Mutations in an antibody Fv against a Parcubacteria nucleotidyltransferase domain protein

The surface covered by the binder comprised a helical face of the target, the loop leading into it and the neighbouring N-terminal segment, with hydrophobic side chains lying among acidic residues and lysines. The target was a polymerase beta nucleotidyltransferase domain-containing protein from the Parcubacteria group, and the binder was an antibody Fv. All structures and binding changes came from a model's predictions, not from measurements.

Target sequence: MKKPLIIAFGSQVSGIATPASDFDFGVLEKNPLSLADRVAISEHISKKLKLNEDKIDLVDLSSASPLLGFQVAKNGKLIDGERFDFIRFKVRAFKNYADTAKFRRLREKIMLKNHLSRRISVPRKNR

Starting design: VH: EVQLVQSGAEVKKPGSSVKVSCKASGGTFSHTAISWVRQAPGQGLEWMGAIFVAFDTTNYAQKFQGRVTITADESTSTAYMELSSLRSEDTAVYYCARREWGQIHLDYWGQGTLVTVSS VL: NFMLTQPHSVSESPGKTVTISCTRSSGSIGSGPVQWYQQRPGSAPTTVIYENNKRPSGVPDRFSGSIDSSSNSASLTISGLKTEDEADYYCQSLGTTGRTTIFGGGTKLTVL

Modelled complex:
């Protein structure tokens, strides 16, 4: 990567933002972001987009959940960084989400089974 | 291997300006922040400011705000520090030091540049 | 911003243990990671501790760092002291906004 990826996502991209909403940005670098990096990136975004720094939320994409990475890849807009690196990020995020889908489906099955067991146990007064 | 090589010693008169260069080799210059730290004779380290190279974003210590300008040229992998309105108390060794993205600490330092301010 | 106060000098015999303190004047010492730099005479500083207690590659494990919230201070501890450890030592932390850097005043370590 020649420079960090900065990707706008969330409500400001969907057009649902309110005056009280924060502005969400995913950031990807080869290393996890340090505190110093987060401050420098927030300052950069503030200047580039003319936003109040207090309204800027940064998400480190190197440690994002598969679901969050997928949402950023699907709905995000590139703010800064190389287009080629953004495409590479999207491919990895879609693959990671797809590769982990079976664990999400299994968790949903377990949660549904536990809910049904709880309903059967709780409402029984004639036993 | 990362190396920072600074420009040579300078002798300046009060009221003039000095511009010190810091050329980086090894590693990726755009993935760094370059700090400038000075040390007066027999004194401690004093942070002057830094530039986050990828975004060309600068921050200065309040003491130097208005007198110091830090820049970077990615094409030559070189950072610069310019200090204006020099006084005798600006006589010091000036270091550049880098921080790689993902780090907090200054992992490589230049050799230092002695700037002497005298009439 | 705040100050980081270090003792002006410390001394100890070879083989012994020395501790250099770094006390923060306002706000919590734990609000930002603390670094320690060694500077030998005539040389640029080098890192001996980063992020409170981590050592860069090549720094011997007799160098250690710690944080004490009750005294609002960081400490650099050097055990098995060697004559080559004679140097100036500086602690460093980020300023309150994270945009600036604060150095301690420095401590001259003498090994007698």
């Amino acid at each position: 990567m020649k420079k960090p990826l900065i990707i706008a996502f969330g409500s400001q991209v969907s057009g649902i933002a309110t005056p009280a909403s924060d502005f969400d940005f995913g950031v990807l670098e080869k290393n996890p972001l340090s505190l110093a990096d987060r401050v420098a990136i927030s300052e950069h975004i503030s200047k580039k987009l003319k936003l109040n720094e207090d309204k800027i939320d940064l998400v480190d994409l190197s440690s994002a959940s598969p679901l969050l990475g997928f949402q950023v890849a699907k709905n995000g807009k590139l703010i800064d960084g190389e287009r080629f690196d953004f495409i590479r990020f999207k491919v990895r995020a879609f693959k990671n989400y797809a590769d982990t889908a079976k664990f999400r489906r299994l968790r949903e099955k377990i949660m549904l089974k536990n809910h049904l067991s709880r309903r059967i146990s709780v409402p029984r007064k004639n036993r | 291997e990362v190396q920072l090589v600074q420009s040579g010693a300078e002798v300046k008169k009060p009221g003039s300006s000095v511009k010190v260069s810091c050329k980086a080799s090894g590693g990726t210059f755009s993935h760094t922040a370059i700090s400038w730290v000075r040390q007066a004779p027999g004194q401690g380290l004093e942070w002057m400011g830094a530039i986050f190279v990828a975004f060309d974003t600068t921050n200065y210590a309040q003491k130097f705000q208005g007198r110091v300008t830090i820049t970077a040229d990615e094409s030559t992998s070189t950072a610069y520090m310019e200090l204006s309105s020099l006084r005798s108390e600006d006589t010091a060794v000036y270091y550049c030091a880098r921080r790689e993205w993902g780090q907090i600490h200054l992992d490589y330092w230049g050799q230092g540049t002695l700037v002497t301010v005298s009439s | 911003n705040f100050m980081l106060t270090q003792p002006h000098s410390v001394s100890e015999s070879p083989g012994k243990t020395v501790t250099i303190s770094c006390t923060r004047s306002s706000g919590s010492i734990g609000s930002g990671p603390v670094q320690w730099y060694q500077q030998r005479p005539g040389s640029a500083p080098t890192t001996v501790i980063y992020e409170n207690n981590k050592r860069p590659s090549g720094v011997p494990d007799r160098f250690s760092g710690s944080i004490d919230s009750s005294s609002n201070s960081a400490s650099l501890t050097i055990s098995g002291l060697k004559t080559e450890d004679e140097a100036d030592y500086y602690c460093q932390s980020l300023g309150t906004t994270g945009r600036t850097t604060i150095f301690g005043g420095g401590t001259k370590l003498t090994v007698l």

Numbering is sequential along each chain rather than by an antibody scheme. Binder residues are marked VH or VL.

The first variant changed VL glycine 98 to aspartate in CDR-L3 and was expected to be a much weaker binder than the starting design. The glycine had grazed target Val39, whereas the variant could not be placed reliably on the target. A charged side chain may have been hard to accommodate beside this hydrophobic residue. The starting design remained the current lead.

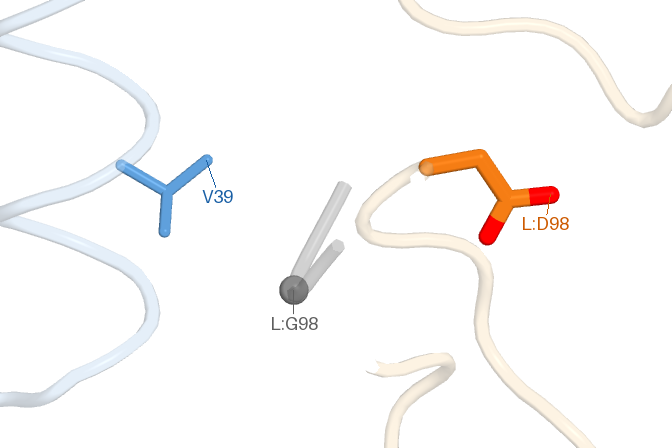
VL glycine 98 to aspartate is overlaid on the earlier pose near target Val39, with the old residue in gray, the new in orange and the target in blue. These views use one predicted model apiece and draw its polar contacts as dashes; only those that persist from model to model count as bonds in the text.

Mutating VH tryptophan 101 to lysine and VH glycine 102 to histidine, both in CDR-H3, was expected to reduce affinity sharply. The tryptophan had rested against target Pro4, Glu29, Leu33, Asp37 and Ile41, and the glycine backbone had hydrogen-bonded to target Asp37. No dependable binding mode emerged. Lost hydrophobic contact and crowding were both plausible causes, but the pair did not separate them.

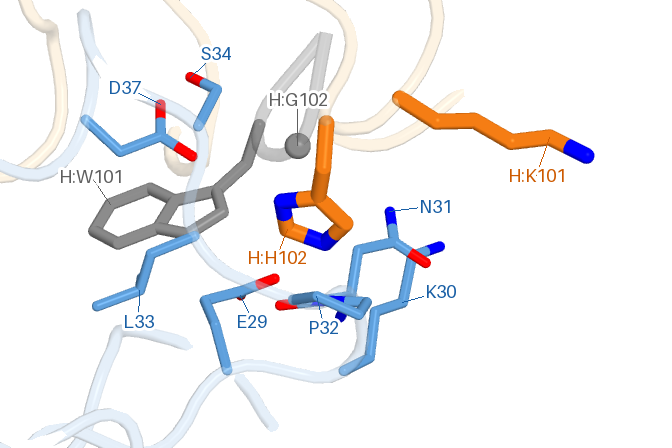
VH tryptophan 101 to lysine and glycine 102 to histidine are overlaid on the earlier pose, beside target Glu29 through Ser34 and Asp37.

A variant with VH asparagine 59 to serine in CDR-H2 ranked far worse than the current lead. The asparagine had formed a hydrogen bond with target Glu43 on the helix. Serine is also polar but shorter, and may have failed to reach this surface, although the variant's placement was too uncertain to tell.

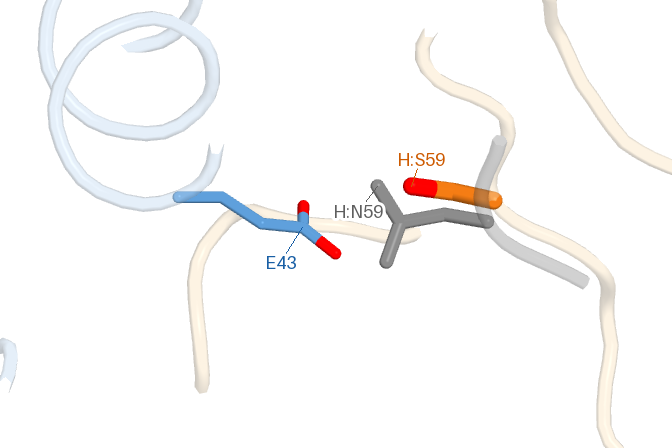
VH asparagine 59 to serine is shown with target Glu43.

VH glutamate 100 to leucine in CDR-H3 was combined with VL asparagine 52 to aspartate in CDR-L2, and the modelled interface improved. The glutamate's salt bridge to target Lys30 gave way to a glancing contact between leucine and target Asn31, while VL position 52 had no consistent target contact before or after. These contacts did not explain the gain, and neither mutation could be credited alone. Both were carried forward in the current lead.

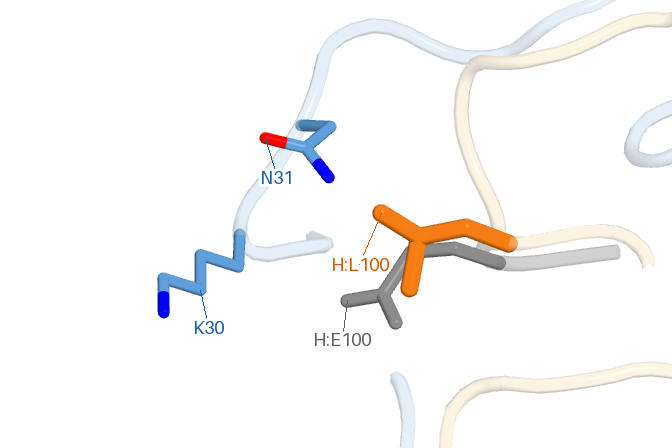
VH glutamate 100 to leucine is shown with target Lys30 and Asn31.

Changing VH histidine 31 to tyrosine in CDR-H1 and VH alanine 54 to tyrosine in CDR-H2 was expected to hurt binding severely. The histidine had hydrogen-bonded to target Glu29 and the backbone of target Met1, and the alanine had brushed target Lys3 and Pro4. The variant had no reliable pose. Two large rings may have crowded the target's N-terminal segment, or the histidine's hydrogen bonds may have been missed.

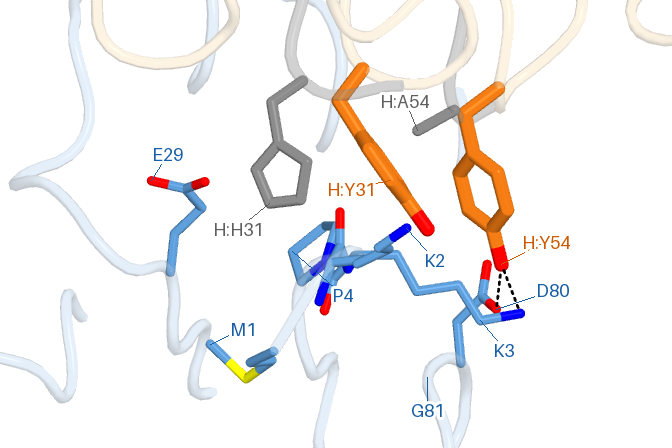
VH histidine 31 to tyrosine and alanine 54 to tyrosine are shown with target Met1 through Pro4, Glu29, Asp80 and Gly81.

The single mutation of VH alanine 54 to glutamate ranked far worse. The alanine's light contact with target Lys3 and Pro4 was replaced by an uncertain complex, even though the nearby lysine offered an opposite charge. Together with the preceding variant, this suggested that there was little room for a larger side chain.

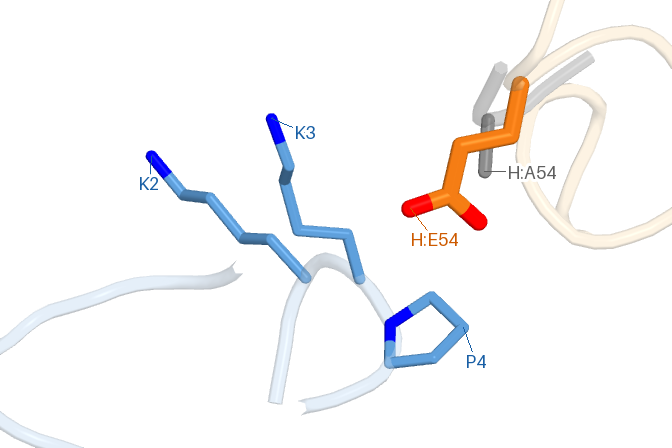
VH alanine 54 to glutamate is shown with target Lys2, Lys3 and Pro4.

Mutation of VH leucine 100 to serine was expected to enhance affinity, and this variant became the current lead. Leucine had only skimmed target Asn31, and serine did the same with target Asp37. Elsewhere, VH His31 gained packing against target Lys3 and Pro4 and a hydrogen bond to the Lys3 backbone, while the backbone of VH Trp101 lost its hydrogen bond to target Asn31. The benefit may therefore have been indirect, with a small residue letting the neighbouring loops settle against the target.

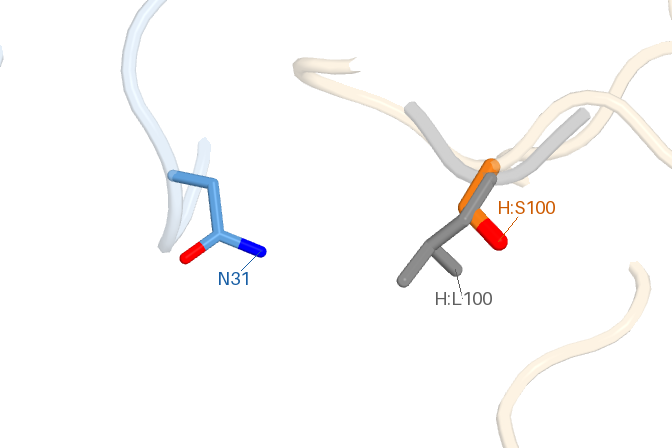
VH leucine 100 to serine is shown with target Asn31.

With VH arginine 99 to methionine and VH tryptophan 101 to threonine, the modelled interface deteriorated. The arginine in CDR-H3 had formed a salt bridge with target Asp37 and lain against target Ala36, whereas methionine kept only a faint contact with Ala36. Threonine touched target Glu29 and hydrogen-bonded through its backbone to target Asn31, but lacked the tryptophan's reach to target Pro4, Val27, Leu33 and Ile41. Either loss could have been responsible, and gains elsewhere, including a hydrogen bond from VH Thr28 to target Lys30, did not compensate.

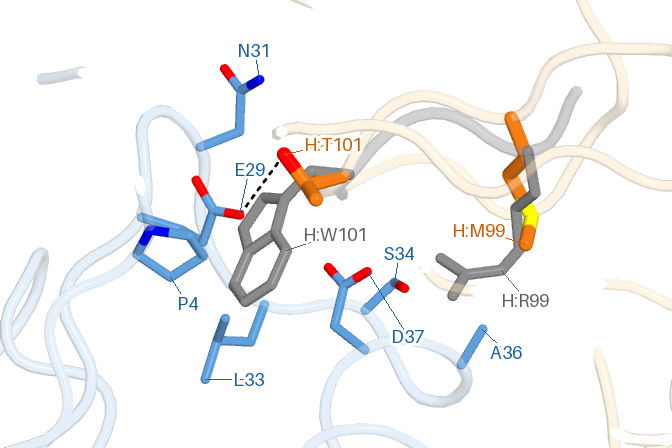
VH arginine 99 to methionine and tryptophan 101 to threonine are shown with target residues including Pro4, Glu29, Leu33, Ala36 and Asp37.

The variant carrying VH glycine 102 to lysine was expected to be a far weaker binder. The glycine backbone had hydrogen-bonded to target Asp37, and with lysine no trustworthy arrangement of the complex was found. The loop probably needed either the small size of glycine or the backbone angles that it permits.

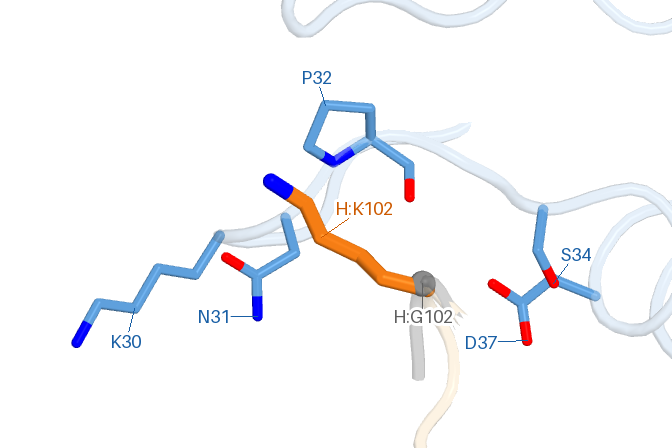
VH glycine 102 to lysine is overlaid on the earlier pose, beside target Lys30, Asn31, Pro32, Ser34 and Asp37.

Pairing VH serine 30 to aspartate in CDR-H1 with VL threonine 97 to arginine in CDR-L3 was expected to reduce affinity. The aspartate lay against target Lys2 but lacked the serine's hydrogen bond to its backbone. The arginine kept the threonine's marginal contact with target Val39 and only just reached target Glu53, without a salt bridge. VH His31 also lost its hydrogen bond to target Lys3 and its packing with target Pro4. A looser hold on the N-terminal segment was a possible cause, though neither mutation was tested alone.

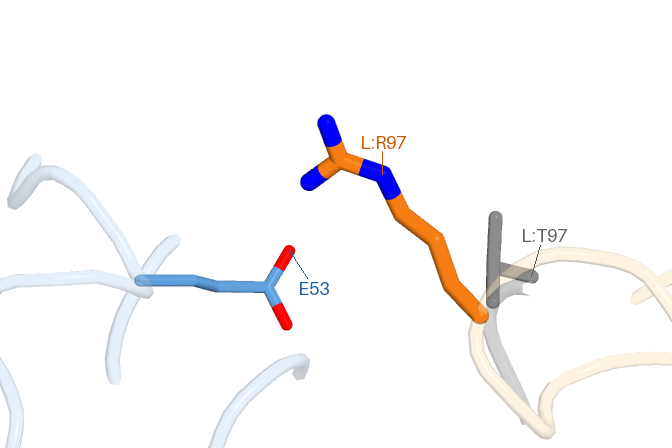
VL threonine 97 to arginine is shown with target Glu53.

Changing VH tryptophan 101 to methionine gave what was expected to be a stronger binder, which became the current lead. Methionine retained packing with target Pro4, Glu29 and Asp37 but gave up the tryptophan's contacts with target Val27, Asn31, Leu33 and Ile41. VL Pro33 also lost its packing with target Leu35. The contacts alone thus did not account for the improvement, although a flexible hydrophobic chain may have fitted more easily than the rigid indole.

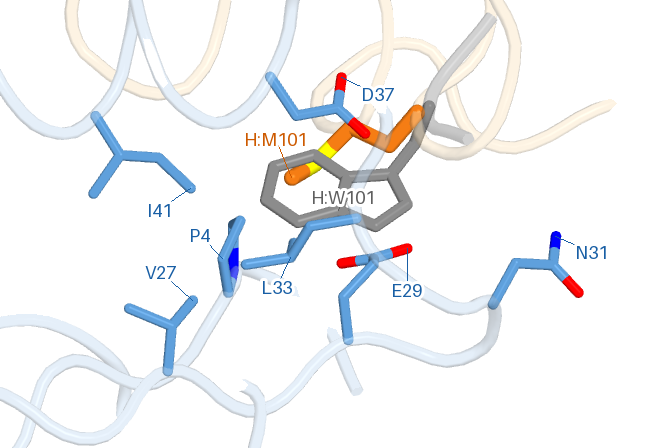
VH tryptophan 101 to methionine is shown with target Pro4, Val27, Glu29, Asn31, Leu33, Asp37 and Ile41.

A variant combining VH phenylalanine 55 to tyrosine in CDR-H2 with VH isoleucine 104 to tyrosine in CDR-H3 ranked worse. VH Tyr55 met the same target residues as the phenylalanine, namely Pro4, Ile6, Ile41 and His44. VH Tyr104 stayed against target Ser34 but exchanged packing with target Leu35 and Ala36 for a hydrogen bond to the Leu35 backbone. The cost could have come from placing a hydroxyl in a largely hydrophobic patch, from losing the isoleucine's fit, or from both.

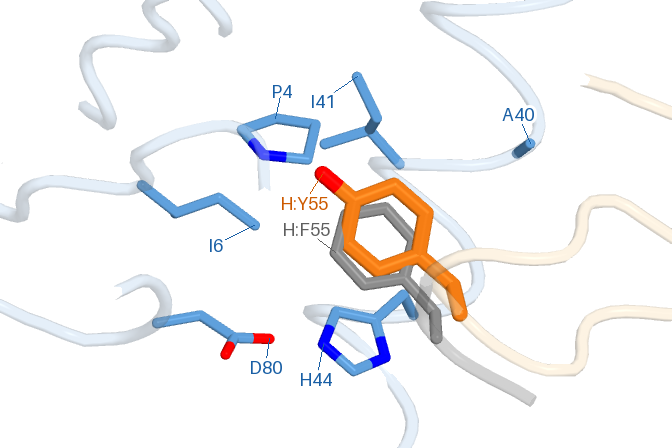
VH phenylalanine 55 to tyrosine is shown with target Pro4, Ile6, Ala40, Ile41, His44 and Asp80.

Mutating VH asparagine 59 to phenylalanine was expected to leave affinity about the same, and the current lead was kept. The hydrogen bond to target Glu43 was replaced by ring packing against target Val39, Ala40 and Glu43, while VH Ser30 and His31 lost hydrogen bonds to the backbones of target Lys2 and Lys3, respectively. Gains and losses appeared to balance. In light of the earlier serine variant, this position seemed to need a side chain long enough to engage the helix, whether polar or aromatic.

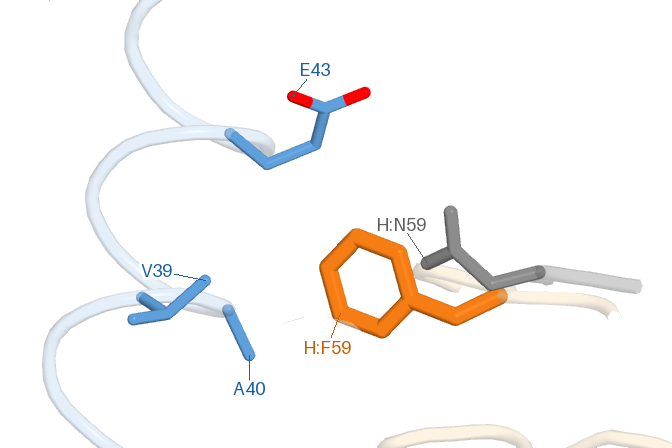
VH asparagine 59 to phenylalanine is shown with target Val39, Ala40 and Glu43.

On mutation of VH glycine 102 to asparagine, the modelled interface deteriorated greatly. The backbone hydrogen bond to target Asp37 survived, and the new side chain met target Asn31. However, VH His31 lost packing with target Pro4 and Glu29, as did VL Leu94 with target Leu35. A side chain here may have shifted the seating of other loops, consistent with the poor results of the histidine and lysine variants.

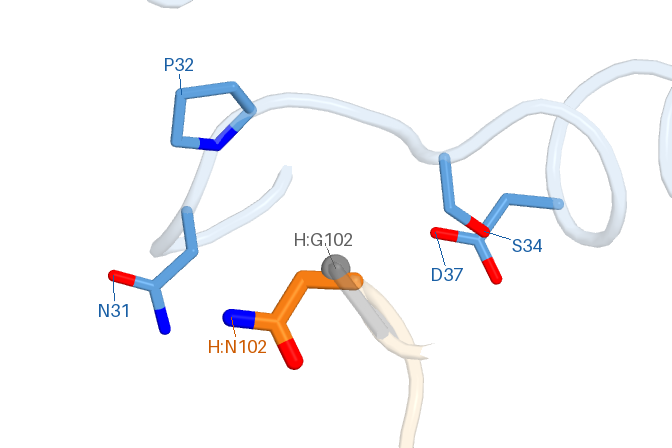
VH glycine 102 to asparagine is shown with target Asn31, Pro32, Ser34 and Asp37.

The best design overall carried VH glutamate 100 to serine, VH tryptophan 101 to methionine and VL asparagine 52 to aspartate. It ranked far better than the starting design, and its interface was predicted with confidence. The contribution of the VL mutation was never isolated.

Final design: VH: EVQLVQSGAEVKKPGSSVKVSCKASGGTFSHTAISWVRQAPGQGLEWMGAIFVAFDTTNYAQKFQGRVTITADESTSTAYMELSSLRSEDTAVYYCARRSMGQIHLDYWGQGTLVTVSS VL: NFMLTQPHSVSESPGKTVTISCTRSSGSIGSGPVQWYQQRPGSAPTTVIYEDNKRPSGVPDRFSGSIDSSSNSASLTISGLKTEDEADYYCQSLGTTGRTTIFGGGTKLTVL

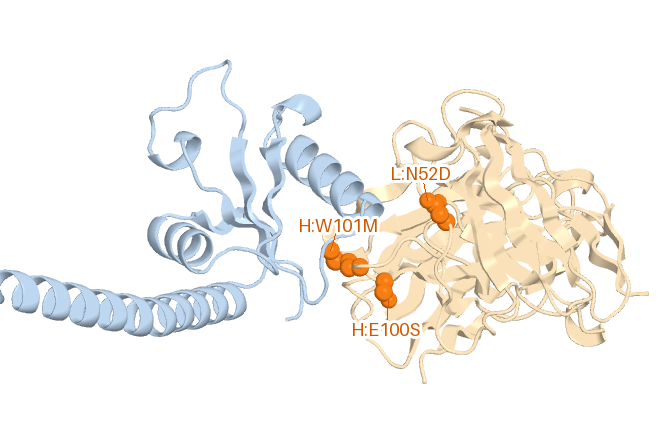
The whole final complex is shown with the target in pale blue, the binder in pale orange and the side chains that differ from the start as orange spheres.

The predictions favored a CDR-H3 with a small serine at VH 100, a flexible hydrophobic methionine at VH 101 and glycine at VH 102. Around these, VH Arg99 paired with target Asp37, the VH Gln103 backbone hydrogen-bonded to target Ser34, and VH Ile104 covered the start of the helix. In the favored design, VH Ser30 and His31 supplied hydrogen bonds to the target's N-terminal backbone, the aromatic VH Phe52 and Phe55 covered its hydrophobic patch, and VL Arg99 paired with target Glu43 and Glu53. Support for these surrounding residues came from modelled contacts and, for some, from paired mutations. VH 59 accepted either asparagine or phenylalanine against the helix.

The predictions most clearly disfavored adding a side chain at VH 102, shortening VH 59 to serine, and replacing the small VH Ala54 or VL Gly98 with an acidic residue. Overall, they favored preserving these close approaches to the target over adding bulk or charge.